Student: The target is an HTH hxlR-type domain-containing protein from Pseudomonadota.

Target sequence: MPARDAAVKKAPFRDMVPFEKPPAKPARGNKAQRGNWPTNPYAQDCPTRLVLDRIADKWTVLLLILLSRRPWRFNELRREIGGLTQKMASQTLKGLERDGLVKRKVTPTVPVTVEYSITPLGRTLSDTVDGLRIWAEQHMGDVAKAQSQYDRTKAQTV

Starting binder: MSKRTKEIKKKLKSPLKVLVEVAKSDGDDDEKDRIIRYVKKRLKKILKEIPKSGDGDKELRKLARAILALLEDYDILTKDEFIDVIRIAEDQL

This is the structural model for those sequences.
């Protein structure tokens, strides 16, 4: 019970309550940037969904967390993250580079070196999503227990 | 430099030129993959021909292995980056 309260206090996701009131616009002189207001994540076309879709990919979360610790070479990342294929790593890192979350540095030597590092923007996202990793590590016992109970109940219905 | 080492350097030059041409082409991805597999086979054969001892032979084996490693992951490079690496390898021959 105290750990749940502490986790809630430290979980940055809850501090990012998604529904903001639209700012009260001064009636005069301020040009509200309506095109710059992506404030409804429950709308299908809200641009914030693109970021939410990104972090729903476990490879994105794991890569950002590793890259927040230090720069990594491409093949180092693949070896550190079990099950990460070359195709998934390449596709995920290209997306992160496109989003401005990581930087890619190629040293054109023989052998070639491709290194990735986190950007300042990427670090802000990594700090946010690291809480997801922490939650998962702390609660996998409870999740596994619930899964076992569910699977026993469902096996009995058909 | 031994006569064998000079012959092996000559054999390495042609595959590298093929790699530059593949990278420059607007070709079909299937055709590029086929050409890359051919070059891998050629390089593996040349690597077996390089003696395991000898002064210049160690550097040639390193170069051949580095090119083979590049070809396993070539899609993580842009076209220009790939060409730059291959031209640096050519300069070492």
């Amino acid at each position: 019970m105290p750990a749940r309260d502490a986790a809630v206090k430290k979980a940055p996701f809850r501090d990012m309550v998604p529904f903001e009131k639209p700012p009260a616009k001064p009636a005069r002189g301020n040009k509200a940037q309506r095109g710059n207001w992506p404030t409804n994540p429950y709308a299908q076309d809200c641009p914030t969904r693109l970021v939410l879709d990104r972090i729903a990919d476990k490879w994105t979360v794991l890569l950002l967390i590793l890259l927040s610790r230090r720069p990594w070479r491409f093949n180092e990342l693949r070896r550190e993250i079990g099950g990460l294929t070359q195709k998934m790593a390449s596709q995920t890192l290209k997306g992160l580079e496109r989003d401005g979350l990581v930087k890619r540095k190629v040293t054109p030597t023989v052998p070639v070196t491709v290194e990735y590092s986190i950007t300042p923007l990427g670090r802000t996202l990594s700090d946010t999503v690291d809480g997801l990793r922490i939650w998962a590590e702390q609660h996998m016992g409870d999740v596994a227990k619930a899964q076992s109970q569910y699977d026993r109940t469902k096996a009995q219905t058909v | 430099m031994s006569k064998r080492t000079k012959e092996i350097k000559k054999k390495l030059k042609s595959p590298l030129k093929v790699l530059v041409e593949v990278a420059k082409s607007d070709g079909d991805d299937d055709e590029k993959d086929r050409i890359i597999r051919y070059v891998k086979k050629r390089l593996k054969k040349i690597l077996k021909e390089i003696p395991k001892s000898g002064d210049g032979d160690k550097e040639l084996r390193k170069l051949a292995r580095a090119i083979l490693a590049l070809l396993e992951d070539y899609d993580i490079l842009t076209k220009d980056e790939f060409i730059d690496v291959i031209r640096i390898a050519e300069d070492q021959l």

Tutor: Every structure and binding outcome here is predicted, and none is measured.

Student: The first round changes the binder's E to M at position 81. In helix 4, E81 forms a salt bridge with the target's R104 and rests against its V106. Is methionine predicted to make this a weaker binder?

Tutor: Yes, far weaker by prediction, so the starting design remains the reference. No reliable bound arrangement emerges, probably because methionine cannot pair with arginine's positive charge.

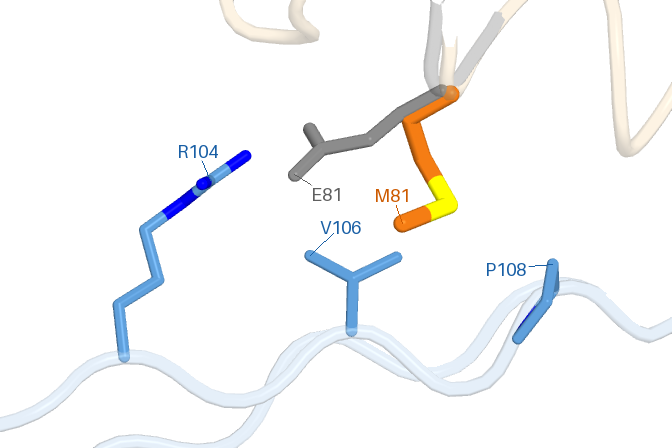
E to M at position 81, overlaid on the earlier pose near target R104, V106 and P108, with the old side chain gray, the new orange and target residues blue. Only one of the repeated predictions is pictured each time, with dashes for its possible hydrogen bonds; the text goes by what most predictions agree on, which may be fewer bonds.

Student: Does E to Q at position 81, replacing that same salt-bridging glutamate, strengthen the modelled hold?

Tutor: No, predicted binding gets much weaker, again without a dependable pose. Glutamine keeps the shape but is neutral, which suggests the charge matters.

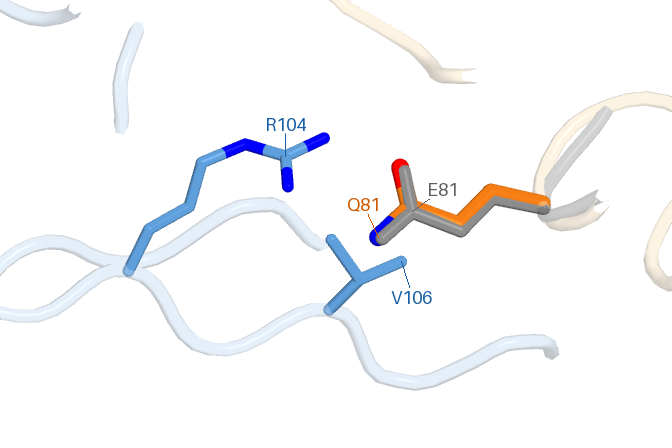
E to Q at position 81, overlaid on the earlier pose near target R104 and V106.

Student: In helix 3, binder D75 hydrogen-bonds to target Q86. Would D to N at position 75 be expected to beat the reference?

Tutor: Most likely, yes, and it becomes the reference. The asparagine bonds to target S90 as well as Q86, which may explain the gain. Meanwhile, binder D73 settles against target F74, and binder L77 leaves target V112.

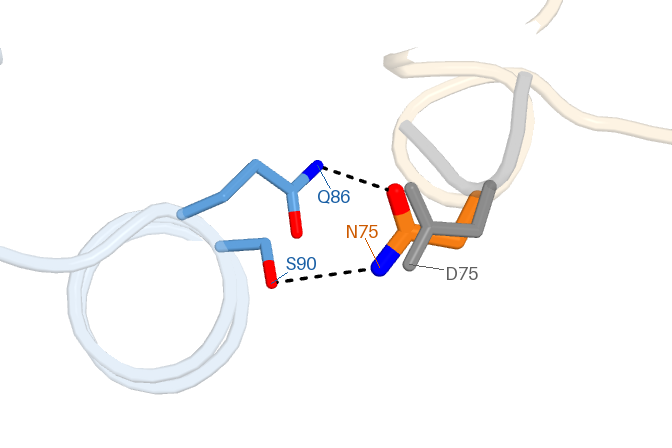
D to N at position 75, with target Q86 and S90.

Student: Binder A66, in helix 3, sits against target V110 and P111. How would predicted binding shift with A to L at position 66?

Tutor: It would likely weaken sharply, and the binder has no trustworthy placement. Leucine is presumably too bulky where the helix meets this target loop.

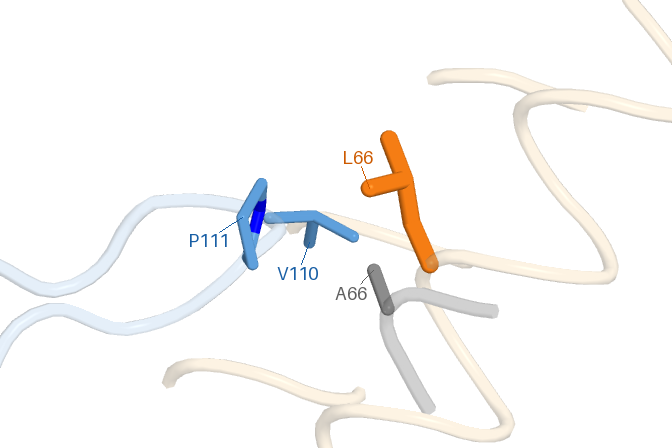
A to L at position 66, with target V110 and P111.

Student: Binder A89, in helix 4, only grazes target V110. Does A to L at position 89 weaken computed binding?

Tutor: Yes, the prediction is far weaker. Leucine does reach V110, but binder A66 loses target P111, and binder D73 loses target F74 and Q86. The extra bulk may push the partners out of alignment.

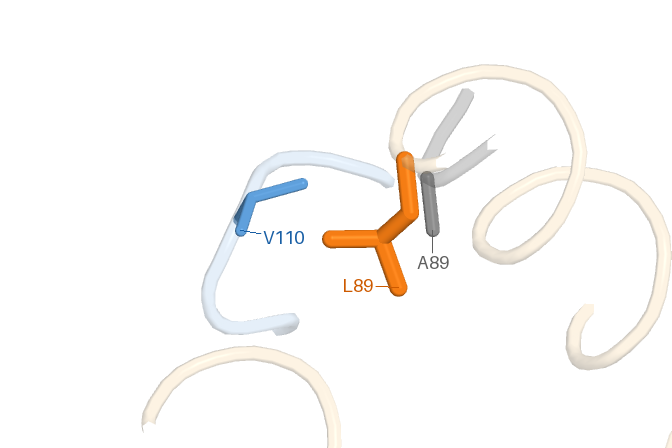
A to L at position 89, with target V110.

Student: Binder I76, in helix 3, lies against target F74 and V114, and its backbone bonds to target R104. Is I to A at position 76 expected to strengthen the hold?

Tutor: No, predicted binding stays roughly level, and the reference stands. Alanine keeps those contacts. Binder D73 and N75 lose their bonds to target Q86 and S90, respectively, but new backbone bonds to Q86 and a salt bridge from binder D33 to target K87 may compensate.

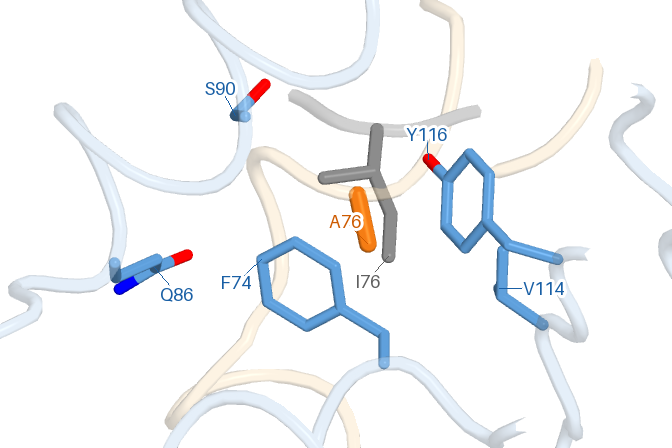
I to A at position 76, with target F74, Q86, S90, V114 and Y116.

Student: Binder L63, in helix 3, leans on target V110. Would L to H at position 63 outdo the reference in predicted binding?

Tutor: Probably not; it would fall short. Histidine makes no lasting target contact, and neighboring contacts reshuffle. Its polar ring is plausibly a poor match for valine.

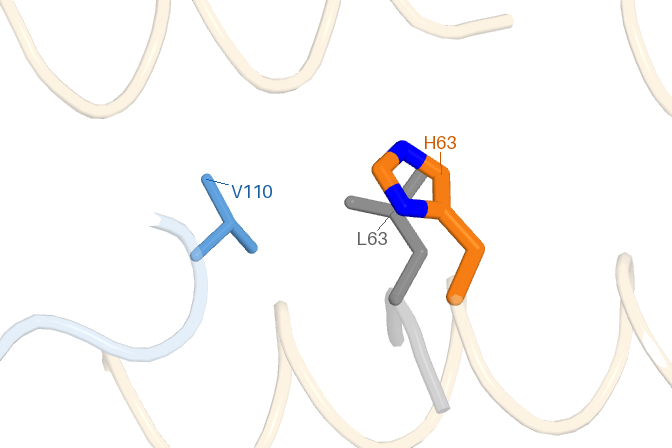
L to H at position 63, with target V110.

Student: How would modelled binding shift with E to W at position 81, where the glutamate meets target R104 and V106?

Tutor: It would likely weaken greatly, with no credible pose. A large aromatic surface apparently cannot substitute for the charge pair.

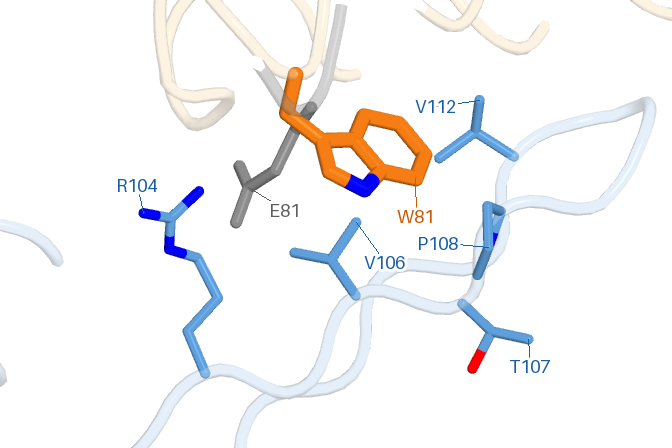
E to W at position 81, with target R104, V106, T107, P108 and V112.

Student: Binder D73, in helix 3, touches target F74 and hydrogen-bonds to target Q86. Is D to N at position 73 expected to make a weaker binder?

Tutor: No, a stronger one by prediction, and it becomes the reference. Asparagine keeps those contacts and adds a hydrogen bond to the target's N75, while binder I76 gains contact with target S90. An amide both donates and accepts hydrogen bonds, which may suit these neutral polar neighbors.

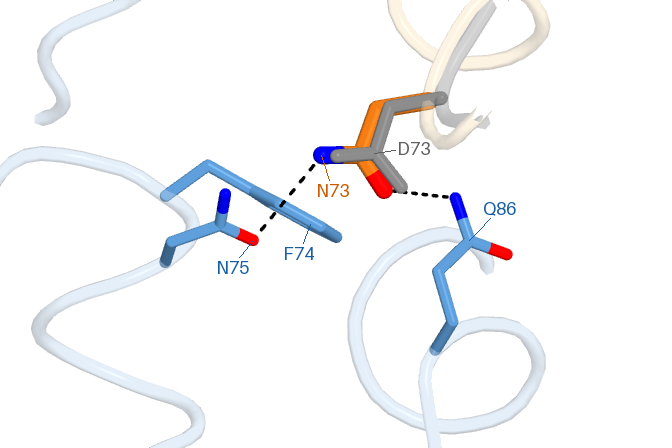
D to N at position 73, with target F74, N75 and Q86.

Student: Does E to L at position 81 tighten the predicted hold, given that glutamate touches target V106 besides pairing with R104?

Tutor: No, modelled binding gets far weaker, and no convincing pose appears. Leucine might suit valine, but like methionine, glutamine and tryptophan, it offers R104 no negative charge.

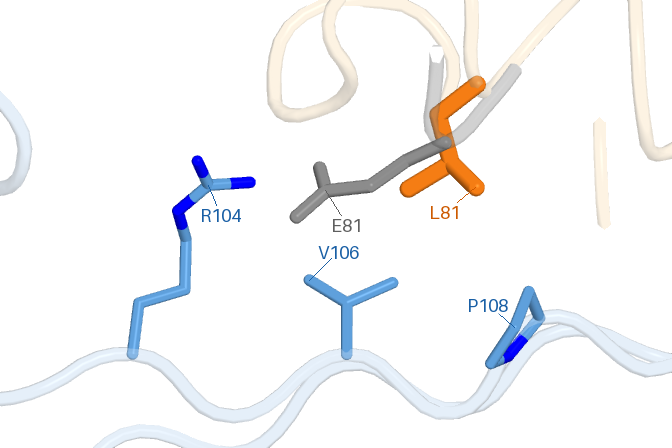
E to L at position 81, with target R104, V106 and P108.

Student: In the current reference, binder L63 only brushes target V110. Would a variant with L to F at position 63 be predicted to beat the reference at binding the target?

Tutor: Most likely, yes, and this is the new reference. Phenylalanine rests against V110, although binder I88 loses that contact. Larger than leucine and less polar than histidine, it seems to supply both reach and a hydrophobic surface.

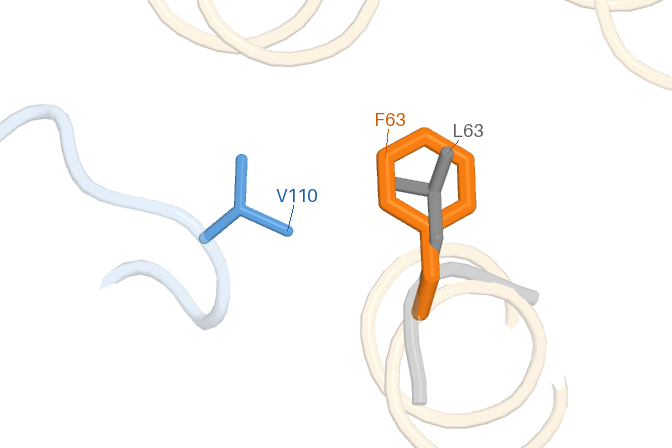
L to F at position 63, with target V110.

Student: With F63 in place, binder A89 still hardly meets target V110. How would computed binding shift with A to L at position 89 now?

Tutor: It would likely weaken severely again. Leucine gains V110 while binder F63 and A66 both lose it, and binder N73 trades target F74 for V114. One new contact seems to displace better ones.

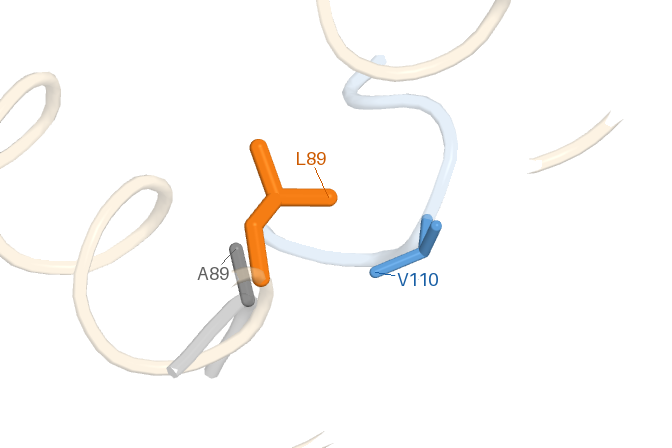
A to L at position 89, with target V110.

Student: Binder I76 now touches target S90 as well as F74 and V114, and keeps its backbone bond to R104. Does I to A at position 76 weaken this version's modelled binding?

Tutor: Yes, this time it is predicted to be weaker. Alanine loses S90, binder F63 loses target V110, and binder N73 loses target F74 and N75, despite new salt bridges to target K87. Isoleucine may support contacts that the earlier reference lacked.

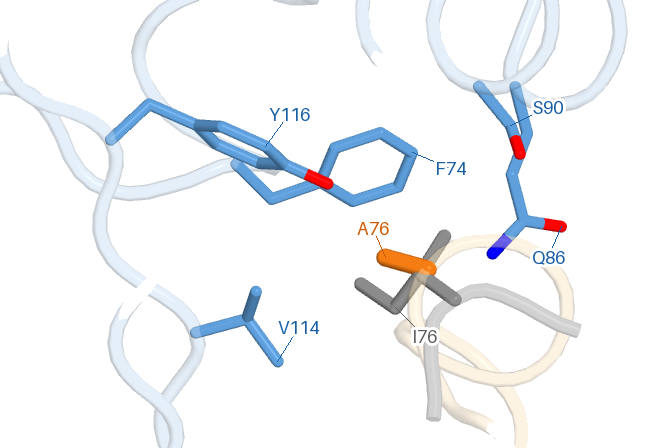
I to A at position 76, with target F74, Q86, S90, V114 and Y116.

Student: Binder E72, in helix 3, just skims target Q86. Is E to D at position 72 expected to strengthen binding?

Tutor: No, computed binding stays about where it was, so the change is not kept. Aspartate has the same charge and equally faint contact, so little seems to be at stake.

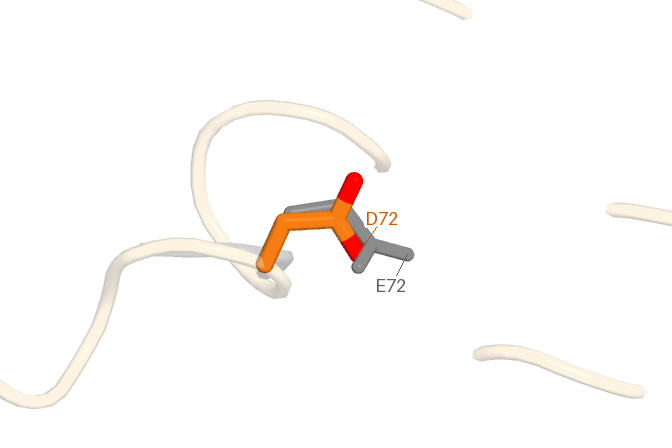
E to D at position 72, with no target residue close enough to be drawn.

Student: Binder N75 hydrogen-bonds to target Q86 and S90, and has a backbone bond to target K94. Would N to D at position 75 beat the reference in predicted binding?

Tutor: Probably not; they'd be even, and asparagine stays. Aspartate now makes all the same bonds. The earlier gain may therefore reflect reaching S90 more than removing charge, though the contacts don't explain why aspartate reaches it now.

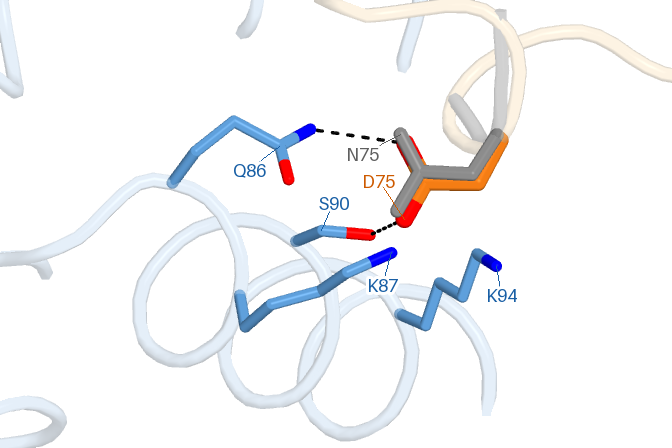
N to D at position 75, with target Q86, K87, S90 and K94.

Student: Which design is best overall?

Tutor: The one carrying L to F at position 63 and D to N at positions 73 and 75. It is predicted to bind far better than the start, with a confidently modelled interface.

Final binder: MSKRTKEIKKKLKSPLKVLVEVAKSDGDDDEKDRIIRYVKKRLKKILKEIPKSGDGDKELRKFARAILALLENYNILTKDEFIDVIRIAEDQL

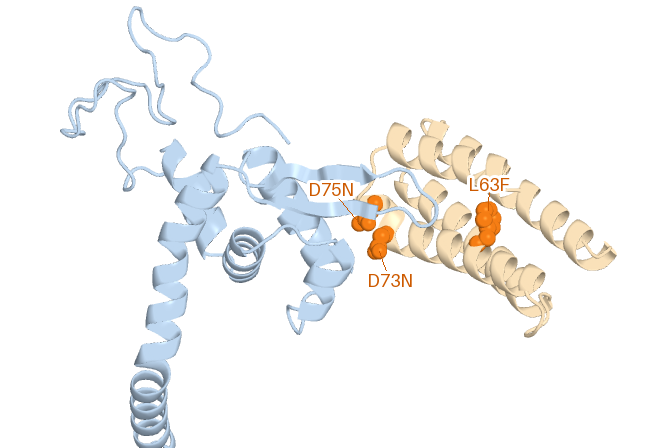
The final complex, with the target pale blue, the binder pale orange and side chains that differ from the start as orange spheres.

Student: What does this target want from a binder?

Tutor: The predictions favor glutamate at binder position 81, opposite target R104. They also favor hydrophobic cover for the target's stretch from V106 to V114, supplied by binder F63, A66, L70, I76, L77, V85 and I88. Position 63 does best with a large nonpolar ring, and isoleucine is the safer choice at 76.

Around target N75, Q86 and S90, they favor short hydrogen-bonding side chains: asparagine at binder position 73, and asparagine or, in the final setting, aspartate at 75. Position 72 accepts either acidic residue.

They disfavor neutral replacements at 81, histidine at 63, and leucine at 66 or 89, where small alanines appear to leave room for the target's V110 loop.